Q: How does a binder grip a surface where oily side chains lie among charged ones, many of them acidic, that prefer to stay in water? The target is a carrier domain-containing protein from Acidithiobacillus ferrivorans, possibly just one domain of it.

Target sequence: MSIPEDLRTTVLTSVANFLGGNPAAIKPESNLEEDLQLDSTDIVDIFVDLEKKLKISLTGVKFADLKTVNGLIEAVAARMPELLA

Starting minibinder, 68 residues: SLAGLKLPPGAAMELLFLMMVEILRMAKDGASDAAIEAKFRELRGVQRTNDVPPELSENLERLVRKQQ

Modelled complex:
């Protein structure tokens, strides 16, 4: 199953908006804490914001799954109803 | 019950993560400062029961103060 570009763009934009930067400059392998300087509170803020924006539940995602931007994208994609069918 | 169990490495962070998610869900849904404070006090009790390190407990308080 491929991750839709719209979903990837939505996640990248949410991270970039939090940082005040350009989503195109964020690499999928970027470490949220080490590379992007987001603390755990920031990561949770982005996480819950995506829940509300996408109208999904991210219950069950572990903090350990949220080390990189790609990890966040994959966690969101795994819970999108269209992708679960 | 899980009361009194020693948390493995990383489990304290996962517990903190769940607590922060609950607080932020309430805040983004427009919960009052009083409701968030009451939830924070409840969750702090759960942290103490599970022997969460004090520095992680401070992260939850910092998050709560950001919402107010």

A: It must cover the oily patch without stranding the charges. All structures and outcomes here are computed predictions, not measurements. At the start, the binder's first helix lies across the target's Val44, Phe47, Val48 and Phe63, and its third helix touches the target's Thr41. Each round mutates the parent, meaning the best binder so far.

Q: The first round puts leucine in place of Glu14, tyrosine in place of Phe17 and glycine in place of Leu24. Gain or loss?

A: A large predicted loss, with no reliable placement on the target. In the parent's first helix, Glu14 hydrogen-bonds to the target backbone at Phe63 and Ala64. Phe17 nestles among the target's Val44, Phe47, Lys62, Phe63 and Leu66, and Leu24 covers its Val44, Asp45 and Val48. Any of the mutations could be responsible.

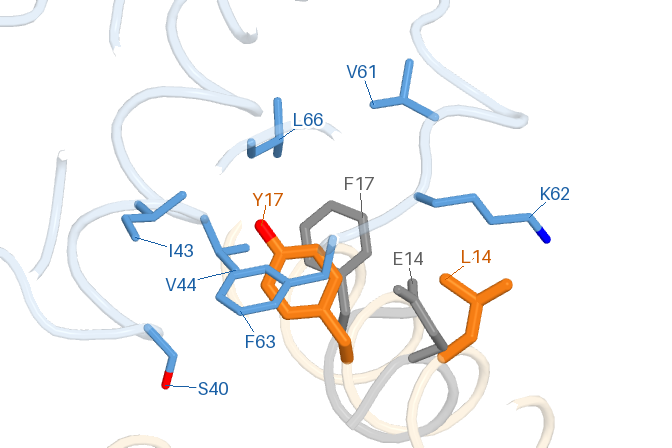
Leu14 and Tyr17 overlaid on the parent's pose near target Val44 and Phe63, with old side chains gray, new ones orange and target residues blue. In every panel, a dashed line is a polar contact in that particular model; only those that persist from model to model count as bonds in the text.

Q: Do tyrosine in place of Phe17, lysine in place of Leu24 and glutamine in place of Arg25 compromise recognition?

A: Yes, predicted recognition suffers badly, and the pose is uncertain. Arg25, also in the first helix, forms a salt bridge with the target's Glu51 and a hydrogen bond with its Thr59. Neutral glutamine cannot keep that bridge, while the other mutations add polarity at oily contacts.

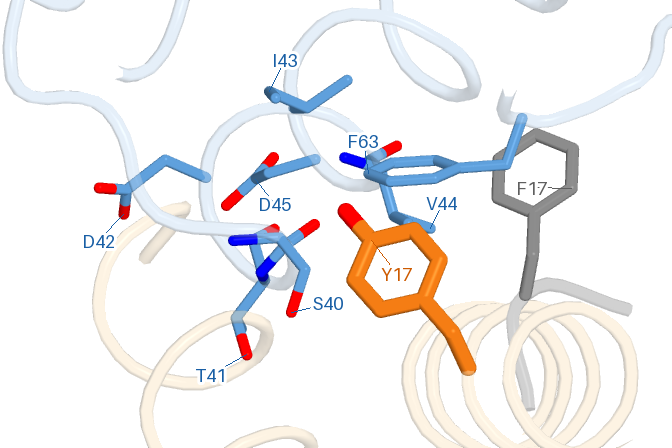
Tyr17 overlaid on the parent's pose near target Val44 and Phe63.

Q: With methionine in place of Phe17, glutamine in place of Met20 and phenylalanine in place of Lys28, does it bind more or less avidly?

A: Far less avidly, the prediction says, and no clear pose emerges. The parent's Met20 rests on target Ser40 and Val44, and its Lys28 pairs with target Asp45. Disturbing both packing and charge pairing along the first helix may be too much.

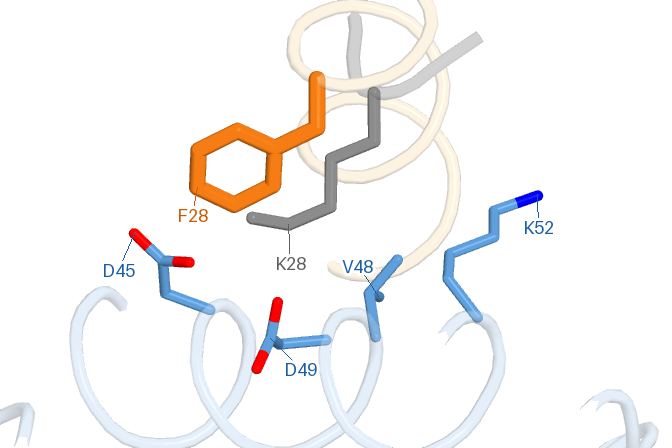
Phe28 overlaid on the parent's pose near target Asp45, Val48 and Lys52.

Q: With glutamate in place of Gln67, does binding go down?

A: Yes, predicted binding goes down. Gln67, in the third helix, has no steady partner. Glutamate brings a negative charge near the target's Asp45, so repulsion is a plausible cost in this parent.

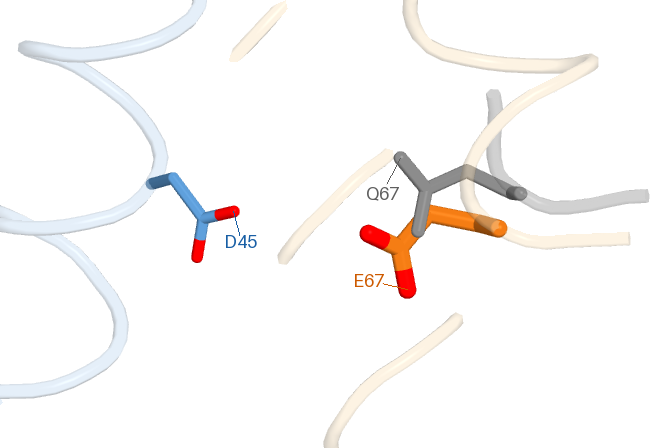
Glutamate in place of Gln67, near target Asp45.

Q: Do valine in place of Ala12, glutamate in place of Arg41 and lysine in place of Leu63 make a weaker or stronger partner?

A: Stronger, by prediction, and this becomes the parent. In the third helix, Leu63 touches only the target's Thr41. Lysine keeps that contact and adds salt bridges to the target's Asp42 and Asp45, while binder Asn59 gains a hydrogen bond to target Asp39. Binder positions 12 and 41 make no lasting contact, so lysine is the likeliest contributor, though it is not tested alone.

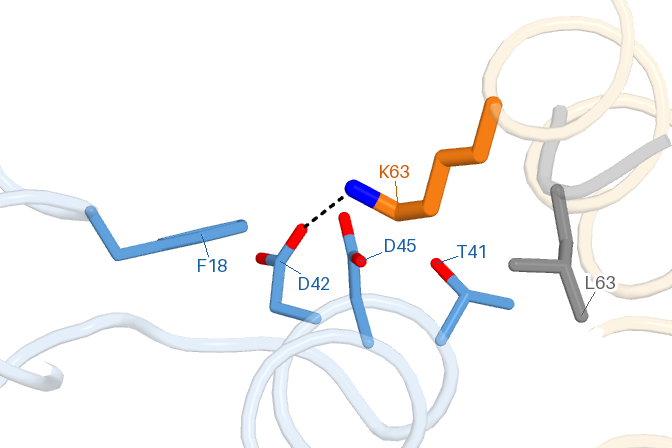
Lys63 near target Thr41, Asp42 and Asp45, with the earlier binder overlaid.

Q: Would leucine in place of Phe17, with alanine in place of both Leu56 and Leu60, leave binding unaffected?

A: No, computed binding drops steeply, leaving no trustworthy pose. Leucine lacks Phe17's broad ring. The third-helix leucines only graze the target around Thr41, but may help support the binder's fold.

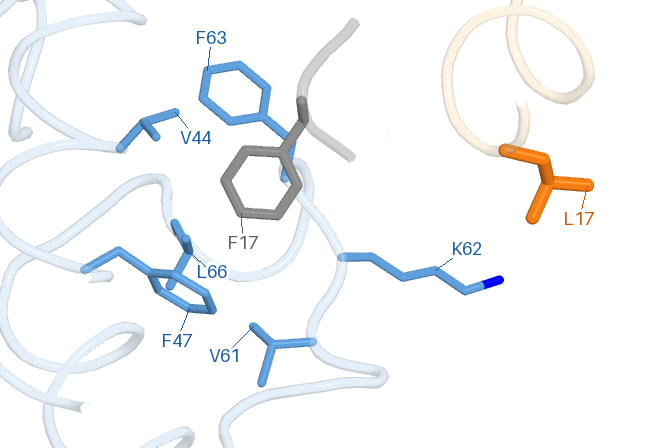
Leu17 overlaid on the parent's pose near target Val44, Phe47 and Phe63.

Q: Are phenylalanine in place of Met13, leucine in place of Val21 and histidine in place of Arg25 a gain or a loss?

A: A large modelled loss. Along the first helix, position 13 loses the target's Phe63, and position 21 keeps its Val44 but loses its Phe47. Histidine hydrogen-bonds to target Glu51, without arginine's salt bridge or reach to target Thr59. Bulkier oily side chains do not guarantee more packing.

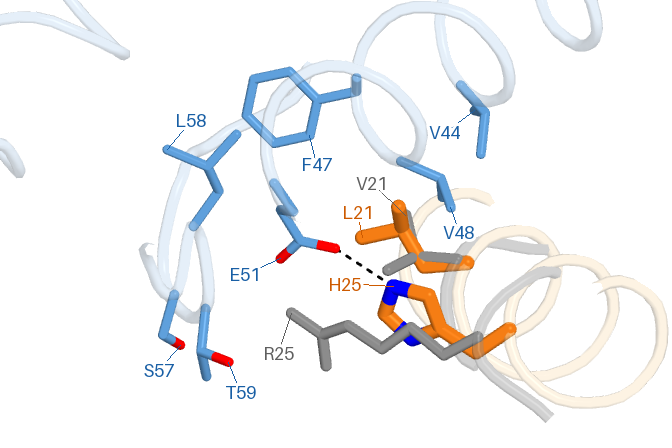
His25 and Leu21 near target Val44, Phe47 and Glu51.

Q: Do tryptophan in place of Phe17, phenylalanine in place of Leu24 and valine in place of Leu56 compromise recognition?

A: Yes, predicted recognition is compromised. Tryptophan occupies the oily patch and hydrogen-bonds to the target backbone at Val61, Phe24 adds contact with target Val48, and Val56 still only skims the surface. However, binder Lys63 loses its bridge to target Asp45, perhaps because the larger rings shift the fit.

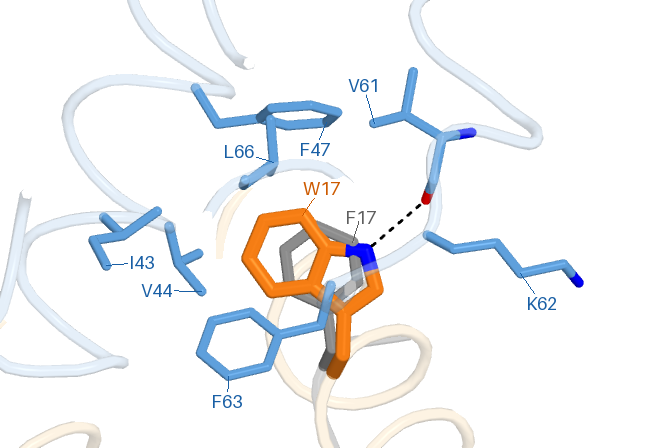
Tryptophan in place of Phe17, near target Phe47, Val61 and Phe63.

Q: With tyrosine in place of Met20, does it bind more or less avidly?

A: Less avidly, as modelled. Tyrosine keeps the target's Val44 and also reaches its Thr41, which gains contact with binder Leu60 but loses binder Asn59. A rigid ring may suit this spot less than flexible methionine.

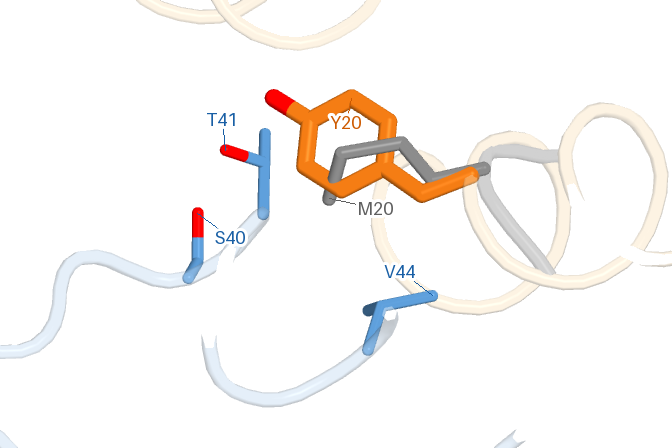
Tyrosine in place of Met20, near target Thr41 and Val44.

Q: Does binding go down with methionine in place of Val21, isoleucine in place of Asp29 and leucine in place of Lys63?

A: Yes, it is predicted to fall. Methionine reaches further, to the target's Val48 and Leu58. But the first helix loses Asp29's salt bridge to target Lys52, and Lys63's bridges to target Asp42 and Asp45 go too. Those losses probably outweigh the added packing.

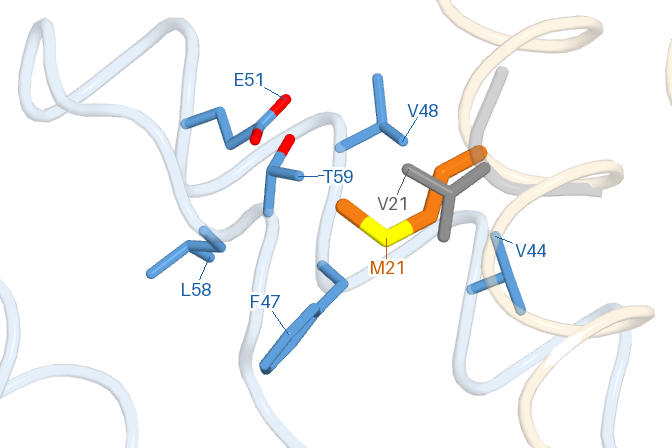
Methionine in place of Val21, near target Phe47, Val48 and Leu58.

Q: Do arginine in place of Phe17, leucine in place of Met19 and lysine in place of Leu24 make a weaker or stronger partner?

A: Much weaker in the prediction, with a different pose. Arg17 pairs with the target's Asp45 and abandons its Phe47 and Phe63, while Lys24 merely brushes its Thr41. Position 19 has no steady contact either way. The cost of burying charges on an oily patch could explain the move.

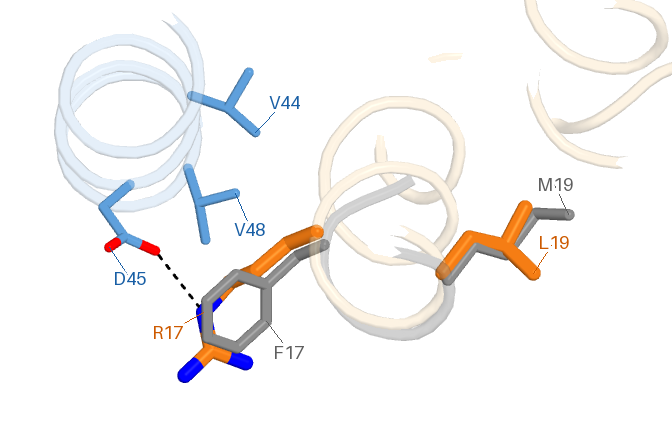
Arg17 and Leu19 with target Val44, Asp45 and Val48, and the parent overlaid.

Q: Would isoleucine in place of Leu24 leave binding unaffected?

A: Yes, predicted binding is essentially unchanged, and the parent stays. Isoleucine keeps the target's Val44 and trades its Asp45 for Val48. An oily side chain of the same size seems to serve equally well.

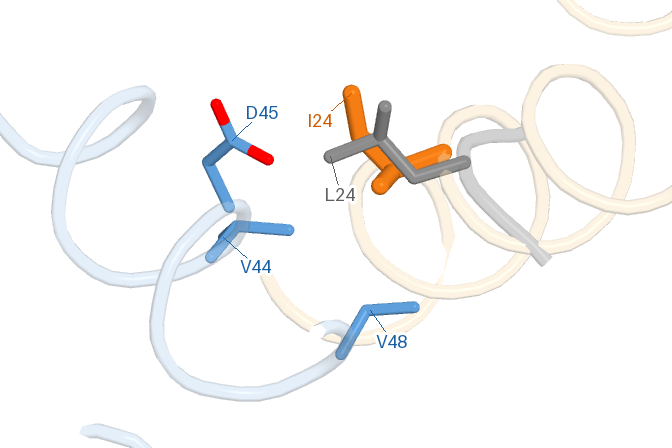
Isoleucine in place of Leu24, near target Val44, Asp45 and Val48.

Q: Is methionine in place of Phe17, on its own, a gain or a loss?

A: A predicted loss. Methionine still meets the target's Val44, Phe47 and Phe63, but misses its Lys62 and Leu66. This isolated mutation suggests that the ring's shape matters as well as its oiliness.

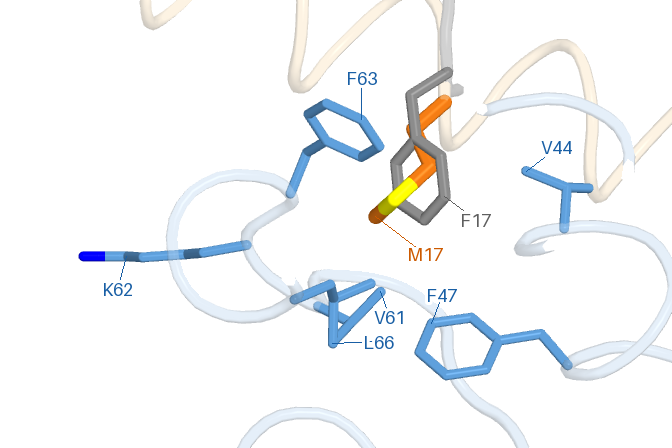
Methionine in place of Phe17, with target Phe47, Lys62 and Leu66.

Q: Does leucine in place of Glu14 alone compromise recognition?

A: Yes, severely, according to the prediction. The binder adopts another pose, with Leu14 against the target's Leu72, Ile73 and Val76. Leucine's side chain cannot hydrogen-bond to the target backbone at Phe63 and Ala64, so glutamate probably helps fix where the helix sits.

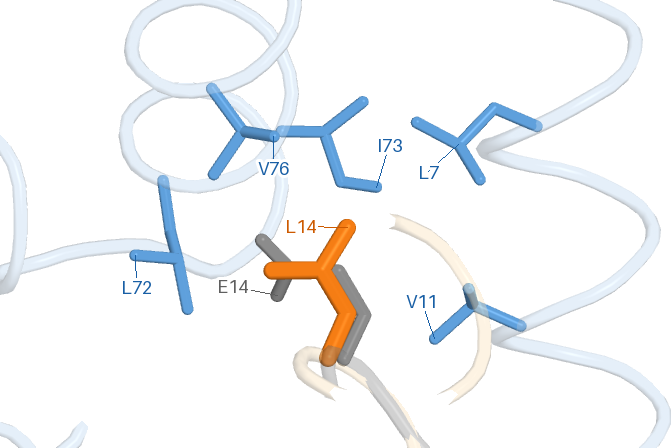
Leu14 near target Leu72, Ile73 and Val76, with the parent overlaid.

Q: With lysine in place of Glu14, histidine in place of Arg25 and phenylalanine in place of Leu56, does it bind more or less avidly?

A: Far less avidly by computation, with no dependable pose. Lysine cannot accept backbone hydrogen bonds as glutamate does, and mostly neutral histidine is a poorer match for target Glu51. The part played by the ring at position 56 is unclear.

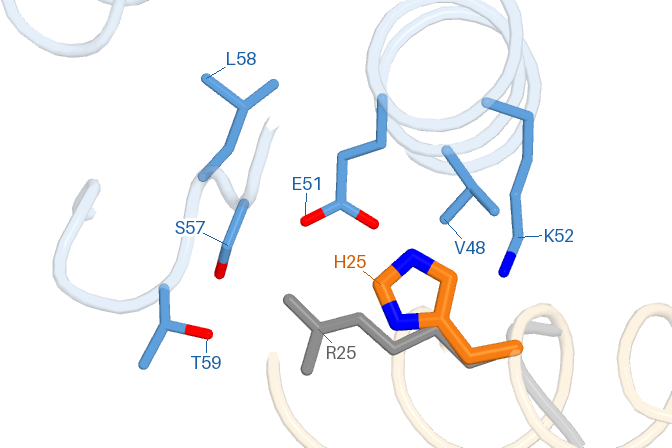
His25 overlaid on the parent's pose near target Glu51 and Thr59.

Q: Does binding go down with glutamine in place of Met13, serine in place of Arg25 and asparagine in place of Lys28?

A: Yes, modelled binding declines. Gln13 still touches the target's Phe63, but Ser25 hardly reaches its Glu51 and Asn28 loses its Val48. Binder Asp29 also loses its bridge to target Lys52. This end of the helix seems to need long, charged side chains.

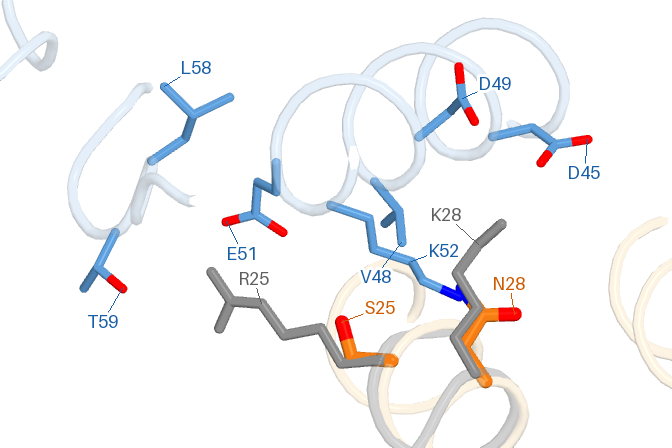
Ser25 and Asn28 near target Val48, Glu51 and Lys52.

Q: Do methionine in place of Glu14, leucine in place of Phe17 and alanine in place of Asp29 make a weaker or stronger partner?

A: A far weaker one is predicted, with no settled placement. The mutations remove the group that grips the target backbone, the central ring and the charge facing target Lys52. These losses probably compound.

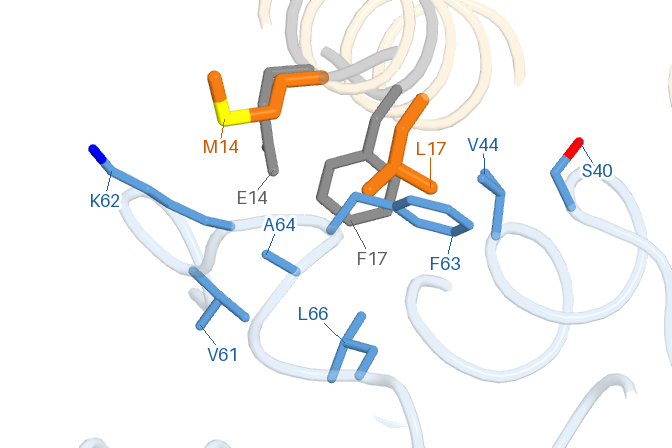
Leu17 and Met14 overlaid on the parent's pose near target Phe63 and Ala64.

Q: Would proline in place of Leu2 leave binding unaffected?

A: No, predicted binding rises, and this becomes the parent. Position 2 lies in a loop, where neither residue steadily touches the target, so the contacts do not explain the gain.

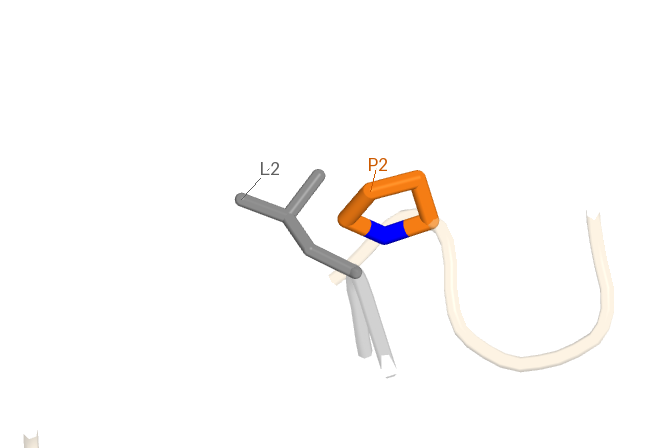
Proline in place of Leu2, with no target residue close enough to draw.

Q: Are glutamate in place of Ala11, alanine in place of Lys39 and glutamate in place of Gln67 a gain or a loss?

A: A predicted gain, and all are kept. Binder positions 11 and 39, in the first and second helices, have no steady target partner. Gln67 only brushes the target's Asp45, whereas Glu67 sits near the like charges of its Asp45 and Asp49. The contacts offer no explanation, and since Glu67 alone hurts the starting design, repulsion there cannot be the whole story.

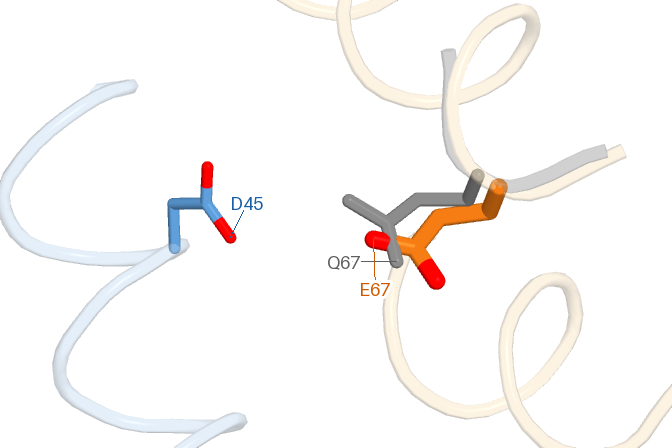
Glutamate in place of Gln67, beside target Asp45.

Q: Which design is best overall?

A: This last one, predicted to bind far better than the start, with a confidently modelled interface. It carries Pro2, Glu11, Val12, Ala39, Glu41, Lys63 and Glu67.

Final sequence: SPAGLKLPPGEVMELLFLMMVEILRMAKDGASDAAIEAAFEELRGVQRTNDVPPELSENLERKVRKEQ

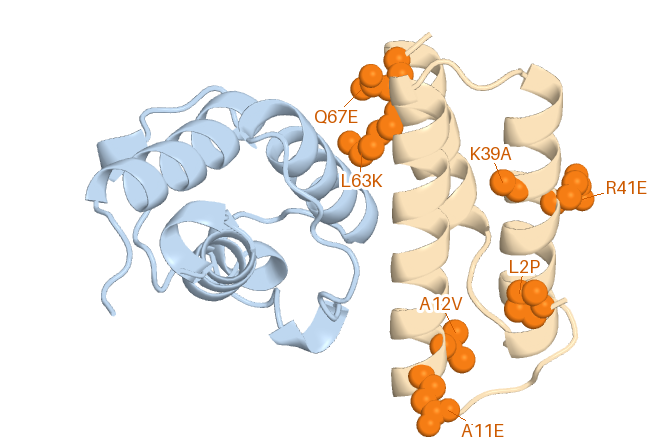
The final complex, with the target pale blue, the binder pale orange and side chains that differ from the start as orange spheres.

Q: What does this target want from a binder?

A: The predictions favor a first helix with glutamate at 14, to hydrogen-bond with the target backbone, and phenylalanine at 17, to fill the oily patch. Around them go moderately sized oily residues: methionine at 13 and 20, valine at 21, and leucine or isoleucine at 24. At the rim they favor complementary charges, though the evidence comes from combined mutations: Arg25 for target Glu51, Lys28 for target Asp49, Asp29 for target Lys52, and Lys63 for target Asp42 and Asp45. They argue against replacing Glu14 or Phe17, putting charges on the oily patch, crowding it with larger rings, or trading salt bridges for extra packing.